# Fitting a helical minibinder to a DUF1573 domain

A site built largely from loops poses a mixed chemical problem. Nonpolar side chains lie beside charged groups and exposed backbone, and a binder must cover the former without leaving the latter deprived of both water and partners. Here the site belonged to a DUF1573 domain-containing protein from a Bacteroidia bacterium, and the binder was a 63-residue miniprotein.

Target sequence: MVYTLLVILTPGCEKDDNPSENTEFSGQLTEHSECKNLEFISVREETPDTLSCVKYSFNDDKLVLKHINAGFNCCPDSLYVNASLNGDTIVIEEYETSMLCDCNCLYDLDIELKGIEAQKYHIKFVEPYVTNQEKIFFDINLENNGEGKFCVIRKGYPWGY

Starting binder: MAELLERAGRILEEFPLSDQQRSYVEGLIRRAIRSGGDPRVLERLRRFVEKAEAYLERKRAAQ

Co-folded model of the target and the binder:
């Protein structure tokens, strides 16, 4: 009876709270580079083009991700991400709109996730041009270590296209 | 369009483009011709050509 009564007697089934305003998971692409492979200035990149890396930094309830060497068409109208949280798995889907060039290129993406708790997560990236290569899927523990880096090796530029 | 294509041709002939840069420019030229001057293609081609020309101008001014 206690459990049934508690359910019934807490009709504040919740609507009355504001936690949903700052606890709701969300994510967006906040900034991105130009196509790095088309630049005329020969600048040594810290990360070689054979690696695709994600650097992360957690502060408060925000997780900032930088995807280094993300692959897209050479001529996208725009780039964006769709971020979702399935249980303990953060899924980052990377998208481009309206592109028609016959080549692909490397970009750096800055992604901000909000509503992140200090806990363990699985992070999975879904990338439009990755085929038959290592996917970005890794674990983080935000309880004790709020920053880190994960890399995969990529073969053939870019990734089968 | 004729003027832009001529400038792009000079870049292809005279500038030491990477393989990726060359493929990009050649692809844009083919698309511009096939489409009869699609504005989005021409704008991308113009941006690339202008960056290449600016780089050459900056390099020359630094000598």
């Amino acid at each position: 009876m206690v459990y049934t009564l508690l359910v019934i007697l807490t009709p504040g089934c919740e609507k009355d709270d504001n936690p949903s305003e700052n606890t709701e998971f969300s994510g967006q692409l906040t900034e991105h580079s130009e196509c790095k492979n088309l630049e005329f200035i020969s600048v040594r990149e810290e990360t070689p083009d054979t690696l695709s890396c994600v650097k992360y930094s957690f502060n408060d309830d925000k997780l900032v991700l930088k995807h280094i060497n993300a692959g897209f068409n050479c001529c996208p109208d725009s780039l964006y991400v769709n971020a979702s949280l399935n249980g303990d798995t953060i899924v980052i889907e990377e998208y481009e709109t309206s592109m028609l060039c016959d080549c692909n290129c490397l970009y750096d993406l800055d992604i901000e996730l909000k509503g992140i708790e200090a806990q363990k997560y699985h992070i999975k990236f879904v990338e439009p041009y990755v085929t038959n290569q290592e996917k970005i899927f890794f674990d983080i523990n935000l309880e004790n270590n709020g920053e880190g880096k994960f890399c995969v090796i990529r073969k053939g530029y870019p990734w089968g296209y | 369009m004729a003027e832009l294509l001529e400038r792009a041709g000079r870049i292809l002939e005279e500038f030491p483009l990477s393989d990726q840069q060359r493929s990009y420019v050649e692809g844009l030229i083919r698309r511009a011709i096939r489409s009869g001057g699609d504005p989005r293609v021409l704008e991308r081609l113009r941006r690339f050509v202008e960056k290449a020309e600016a780089y050459l101008e900056r390099k020359r001014a630094a000598q």

All structures and outcomes below are predictions from a structural model, and none was measured.

The binder presented helices 2 and 3 to three main stretches of the target: Asn37 to Ile41, Cys74 to Asp77, and Leu100 to Cys103. Each variant was built from, and compared with, the current lead, meaning the best design up to that point.

## The target's Phe40 loop and cysteine patch

The Tyr55→Asp mutation in helix 3 hurt predicted binding. The tyrosine had rested against target Phe40 and Ile41, whereas the variant could not be placed reliably on the target. A short, charged aspartate was probably a poor substitute for a ring beside these hydrophobic residues.

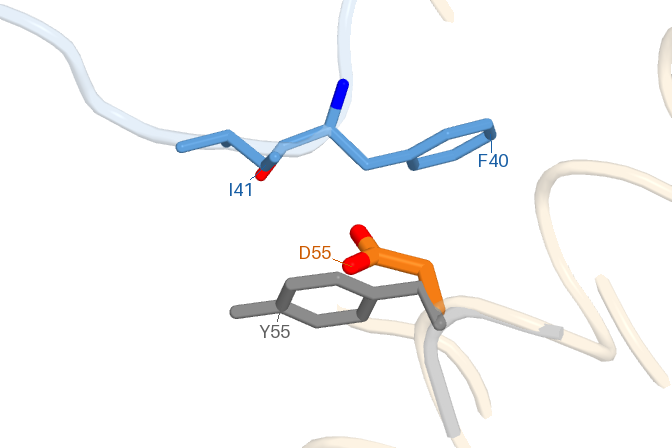
Tyr55→Asp overlaid on the earlier pose near target Phe40 and Ile41, with the old side chain gray, the new one orange and target residues blue. Only one of the repeated predictions is pictured each time, with dashes for its possible hydrogen bonds; some don't hold up in repeat predictions, and the text doesn't count them.

In the Tyr24→Val/Arg47→Glu variant, the modelled association was weaker than in the current lead. Tyr24, on helix 2, had covered target Leu38, Cys74, Cys75, Cys101 and Cys103, while Arg47, on helix 3, only grazed target Glu34. No dependable arrangement emerged. Either removing the ring or bringing an acid near Glu34 could have been responsible.

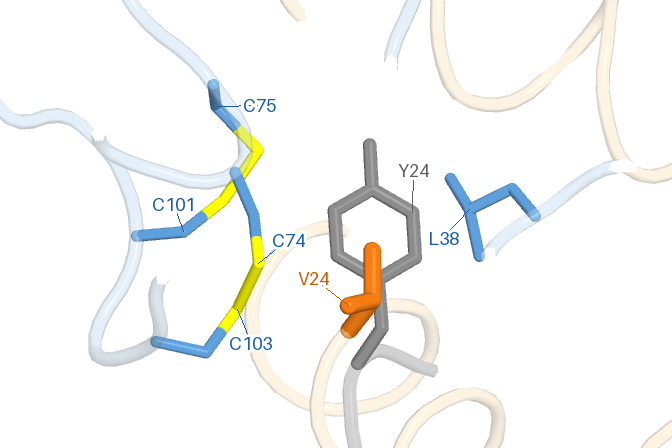
Tyr24→Val with target Leu38, Cys74, Cys75, Cys101 and Cys103.

## The binding face of helix 2

Following Gln20→Phe, the binder was expected to hold the target more tightly. Glutamine had hydrogen-bonded to target Asn37 and touched Tyr157. Phenylalanine instead lay against target Asn37, Leu38, Cys74 and Trp159. Binder Gln21 lost its hydrogen bond to the target's Leu38 backbone, and binder Tyr24 left Cys101, but the added nonpolar burial apparently outweighed these costs. This variant became the current lead.

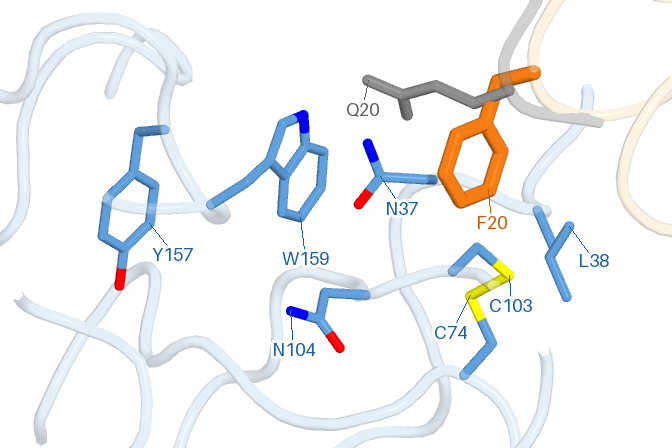
Gln20→Phe among target Asn37, Leu38, Cys74, Tyr157 and Trp159.

For Gln21→Arg, the computed verdict was an impaired binder. Glutamine had contacted target Leu38 and Phe40 while hydrogen-bonding to the Glu39 backbone. Arginine preserved that bond and the Phe40 contact but gave up Leu38, suggesting that the longer, charged chain fitted less closely.

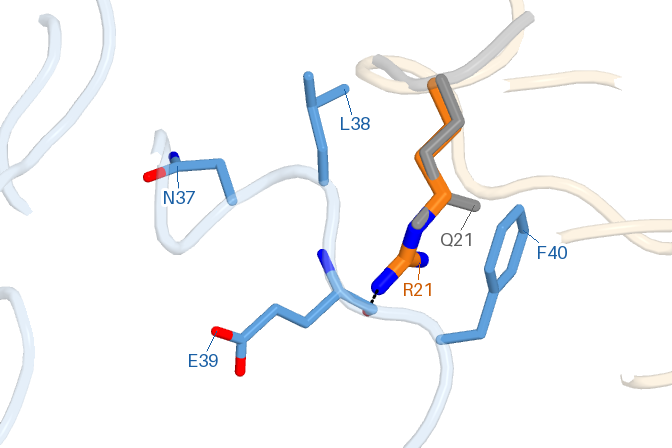
Gln21→Arg beside target Asn37, Leu38, Glu39 and Phe40.

As for Gln21→His/Tyr24→Phe, the binder ended up binding worse in the model. Histidine still touched target Leu38 and Phe40, but its backbone hydrogen bonding shifted from Glu39 to Asn37 and Leu38. Phenylalanine kept the tyrosine's partners and added target Cys101. Binder Leu28 and Arg31 also gained packing, against target Cys101 and Leu100 respectively. These contacts did not readily explain the decline.

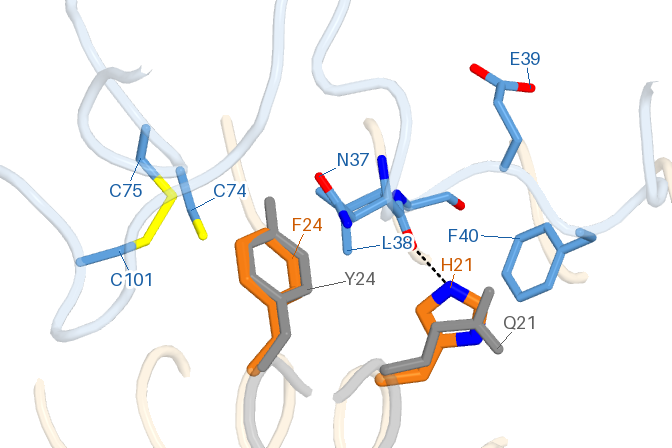
Gln21→His/Tyr24→Phe with target Asn37 to Phe40, Cys74, Cys75 and Cys101.

## The target loop from Cys74 to Asp77

In the presence of Arg40→Tyr, predicted binding appeared greatly diminished. This helix 3 arginine had formed a salt bridge with target Asp77. A neutral tyrosine cannot supply that charge pairing, which may explain why the variant found no convincing position on the target.

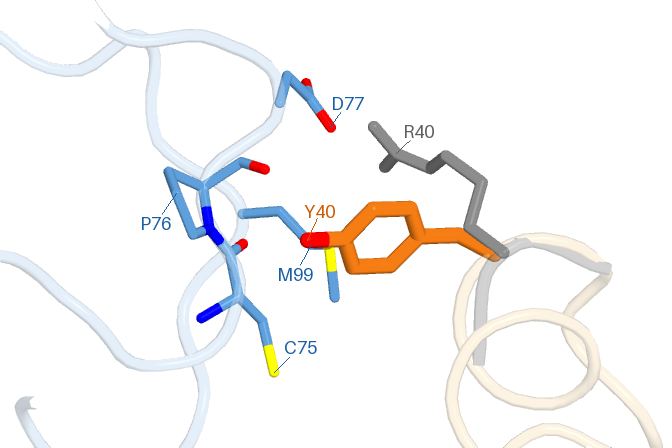
Arg40→Tyr superimposed on the earlier pose, near target Cys75, Pro76, Asp77 and Met99.

The Tyr24→Ile/Arg44→Lys change severely hurt modelled binding. Binder Arg44 had leaned on target Cys75 and hydrogen-bonded to the Pro76 backbone, while binder Tyr24 covered target Leu38, Cys74 and Cys75. Lysine retained the charge without the flat guanidinium group, and isoleucine offered hydrophobicity without a ring. The resulting complex was uncertain, and the two effects could not be separated.

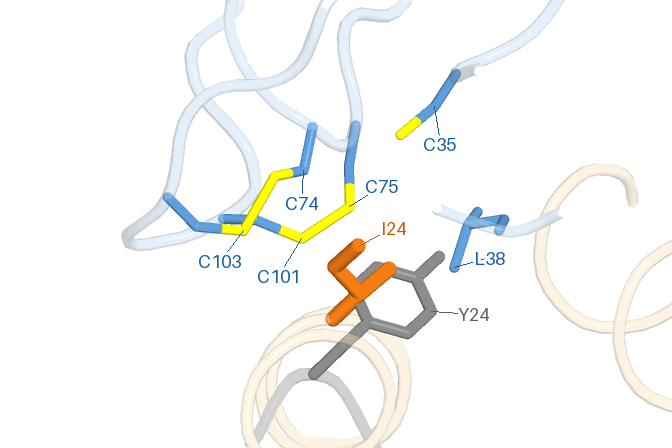
Tyr24→Ile with target Leu38, Cys74, Cys75 and neighbouring cysteines.

## The target segment from Asn37 to Phe40

In the Leu17→Val/Phe20→Leu variant, the computed interaction was weaker than in the current lead. Binder loop residue 17 went from brushing target Phe40 to making no persistent contact. Leu20 kept target Asn37 and Leu38 and reached Cys103, but lost Cys74 and Trp159. Binder Gln21 also lost its bond to the target's Glu39 backbone. The smaller side chains may together have loosened the fit.

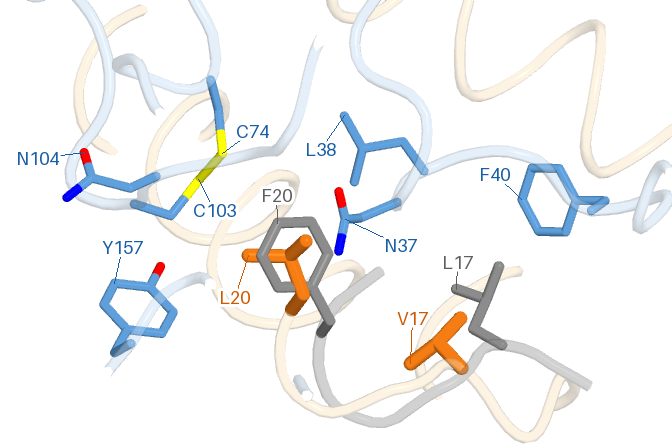
Leu17→Val/Phe20→Leu near target Asn37, Leu38, Phe40, Cys74 and Cys103.

Following Gln21→Ile/Ala52→Glu, the binder was predicted to bind far less tightly. Both original residues had touched target Phe40, and the variant had no well-defined binding mode. An isoleucine side chain cannot hydrogen-bond to the target backbone, and glutamate put bulk and charge where a methyl group had met the ring. Either might have disrupted the site.

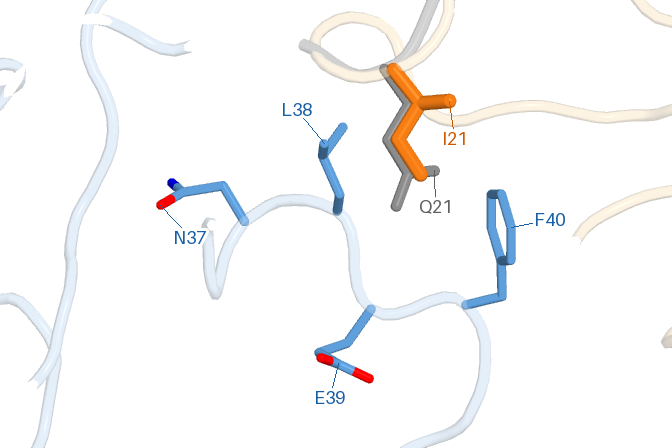
Gln21→Ile beside target Asn37 to Phe40.

For Lys51→Tyr, the prediction was a badly impaired binder. In the current lead, this helix 3 lysine had lain against target Phe40 and formed a salt bridge with Glu39. The variant's contacts could not be assigned reliably, but lysine probably suited the position by combining a flexible hydrocarbon stem with a positive tip.

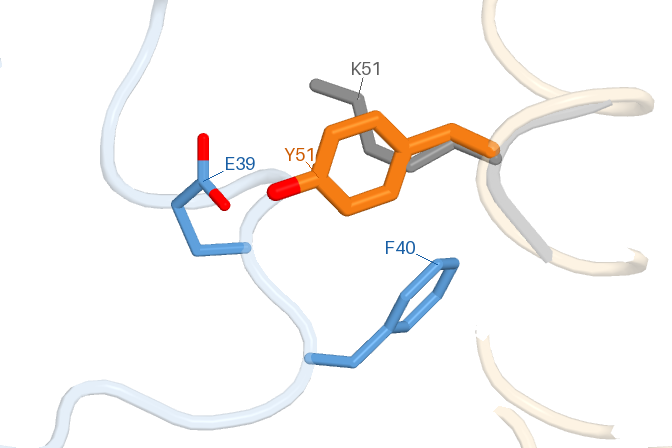
Lys51→Tyr overlaid on the earlier pose, with target Glu39 and Phe40.

As for Gln21→Phe, predicted binding ended up much worse. No credible complex remained to replace the glutamine's contacts with target Leu38, Glu39 and Phe40. Although a ring had helped at the neighbouring position, this one seemed to need a slender side chain able to hydrogen-bond to the target backbone.

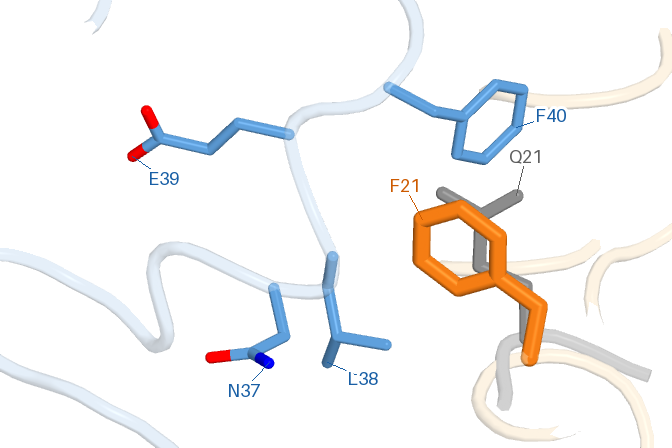
Gln21→Phe with target Asn37, Leu38, Glu39 and Phe40.

With Phe20→Ser present, modelled binding appeared sharply diminished. Serine is too small and polar to reproduce the ring's coverage of target Asn37, Leu38, Cys74 and Trp159, and the binder's placement became uncertain. This supported the inference that position 20 contributed through nonpolar bulk.

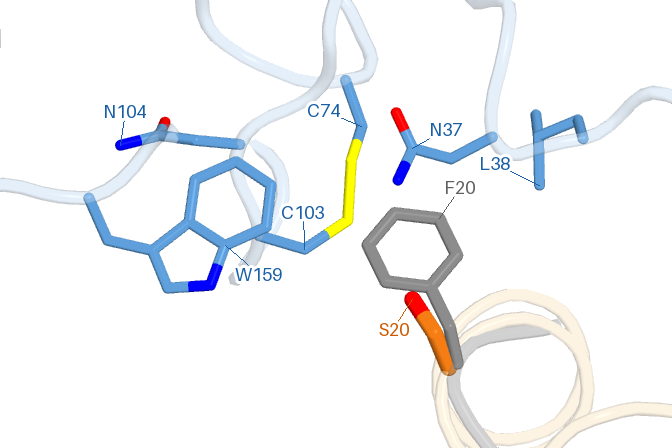
Phe20→Ser superimposed on the earlier pose, among target Asn37, Leu38, Cys74 and Trp159.

## The surface around target Leu38 and Cys75

The Tyr24→Met mutation greatly hurt predicted binding. The tyrosine had spanned target Leu38, Cys74 and Cys75, whereas the methionine variant gave no trustworthy interface. Methionine is hydrophobic but flexible, and it probably could not reproduce the broad, rigid face of a ring.

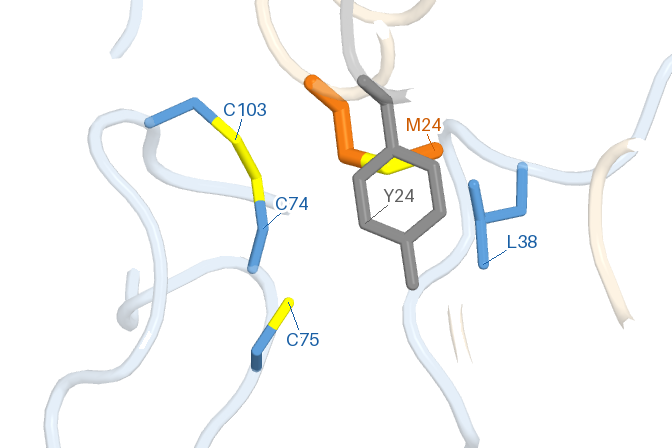
Tyr24→Met facing target Leu38, Cys74, Cys75 and Cys103.

In the Tyr24→Leu variant, the expected association was far weaker than in the current lead. The model again could not settle the binder over target Leu38 and the cysteines. Leucine and methionine, each tested alone, suggested that hydrophobicity without aromatic shape was insufficient here, consistent with the earlier valine and isoleucine variants.

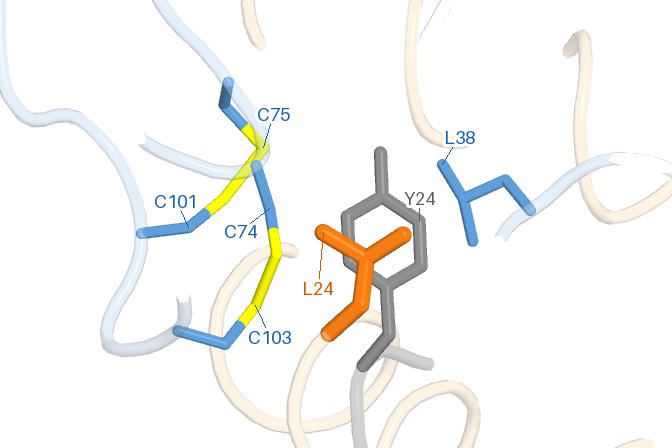
Tyr24→Leu facing target Leu38, Cys74, Cys75, Cys101 and Cys103.

Following Phe48→Pro, the binder was computed to bind much less tightly. The phenylalanine had contacted target Leu38 and Phe40, and the variant lacked a reliable docked structure. Proline removes both the ring and a backbone hydrogen-bond donor, so distortion of helix 3 may have compounded the lost packing.

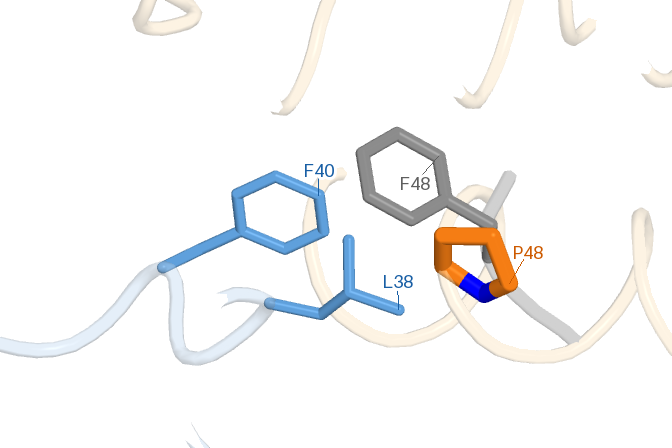
Phe48→Pro next to target Leu38 and Phe40.

For Arg44→His/Phe48→Asn, the modelled verdict was severe impairment. The original helix 3 residues had engaged target Cys75 and Pro76 on one side and Leu38 and Phe40 on the other. Their replacements could not be located with confidence. A small polar amide in place of phenylalanine was a plausible cause, although histidine's shorter reach may also have mattered.

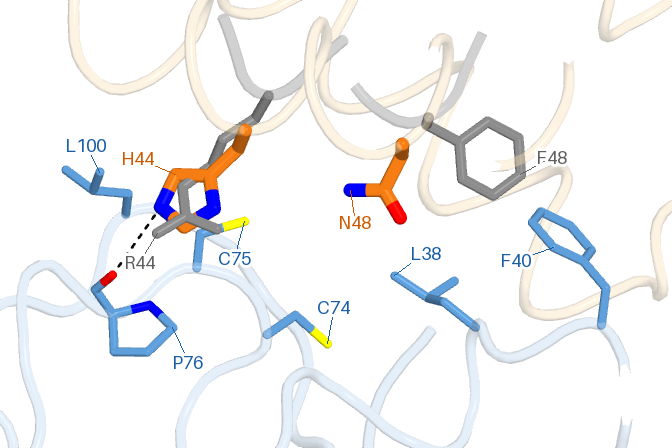
Arg44→His/Phe48→Asn with target Leu38, Phe40, Cys75 and Pro76.

## The cysteine-bearing loops and their surroundings

As for Arg31→Lys, the binder ended up with better predicted binding. In the current lead, this helix 2 arginine had hydrogen-bonded to the backbone of target Leu100. Lysine instead rested on target Cys101 and formed a salt bridge with Asp102. The charge was unchanged, so the gain probably reflected better placement of it. The mutation was carried forward alongside Phe20.

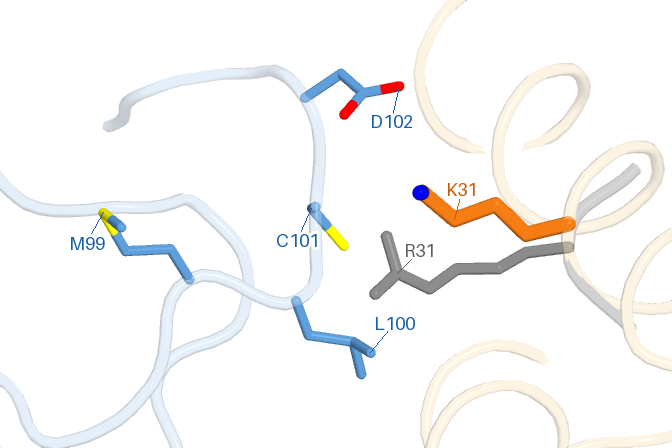
Arg31→Lys beside target Met99, Leu100, Cys101 and Asp102.

In the presence of Phe15→Thr/Arg44→Trp, computed binding appeared enhanced. Threonine maintained the binder loop's contact with target Phe40. Tryptophan gave up the hydrogen bond to the target's Pro76 backbone but lay against both Cys75 and Pro76, and aromatic faces often pair well with proline. Binder Leu17 and Leu28 gained contacts with target Phe40 and Cys101 respectively, and binder Gln21 recovered its bond to the Leu38 backbone. Neither mutation could be credited alone, and both entered the current lead.

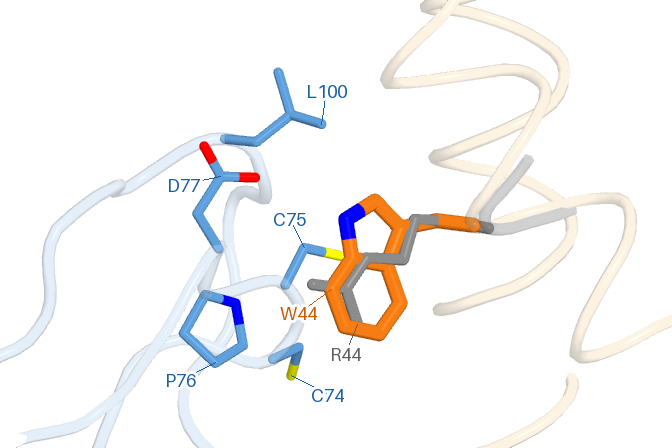
Arg44→Trp with target Cys74 to Asp77 and Leu100.

The Phe20→Arg/Phe48→Thr change hurt predicted binding badly. Binder Phe20 had by then covered target Asn37, Leu38, Cys74 and Cys103, and binder Phe48 covered Leu38 and Phe40. Exchanging both rings for charged or polar groups probably stripped away much of the hydrophobic cover around Leu38. No secure binding geometry emerged, and the current lead was retained.

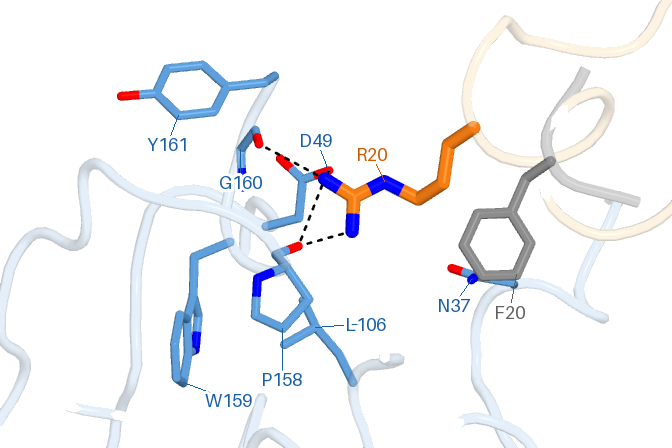
Phe20→Arg with target residues including Asn37, Pro158, Trp159 and Tyr161.

## The interface as a whole

The best design carried Phe15→Thr/Gln20→Phe/Arg31→Lys/Arg44→Trp. It was predicted to bind far better than the starting binder, with a confidently modelled interface.

Final binder: MAELLERAGRILEETPLSDFQRSYVEGLIRKAIRSGGDPRVLEWLRRFVEKAEAYLERKRAAQ

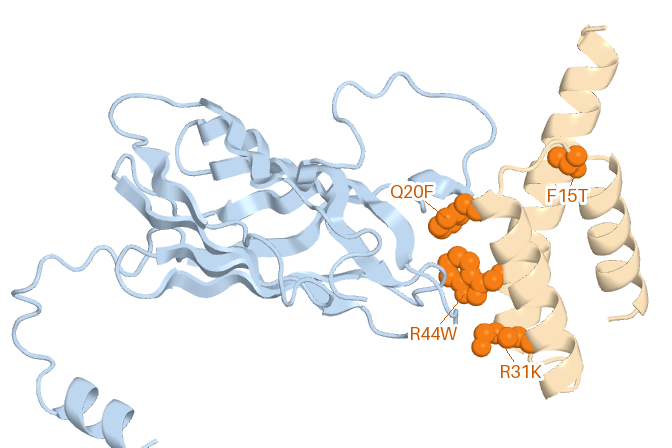
The final complex, with the target pale blue, the binder pale orange and side chains that differ from the start as orange spheres.

The predictions favored an aromatic core, in which binder Phe20, Tyr24 and Phe48 surrounded target Leu38 and extended to the cysteines and Phe40. Beside it, they favored glutamine at binder position 21, where a neutral amide could hydrogen-bond to the target's Leu38 and Glu39 backbone. Target Phe40 was further enclosed by binder Thr15, Leu17, Lys51, Ala52 and Tyr55.

Around this core, the predictions favored positive charge near target acids. Binder Lys31 paired with Asp102, and binder Lys51 with Glu39 or, in the final design, Glu34. Binder Arg40 was also preferred to tyrosine, although its salt bridge was absent from the final interface. At position 44, tryptophan over target Cys75 and Pro76 was favored, at least together with Thr15.

The changes to avoid, on these predictions, were aliphatic or small polar replacements for the core rings, bulky or nonpolar residues at position 21, acids facing target Phe40, loss of the flanking positive charges at positions 40 and 51, and proline within helix 3.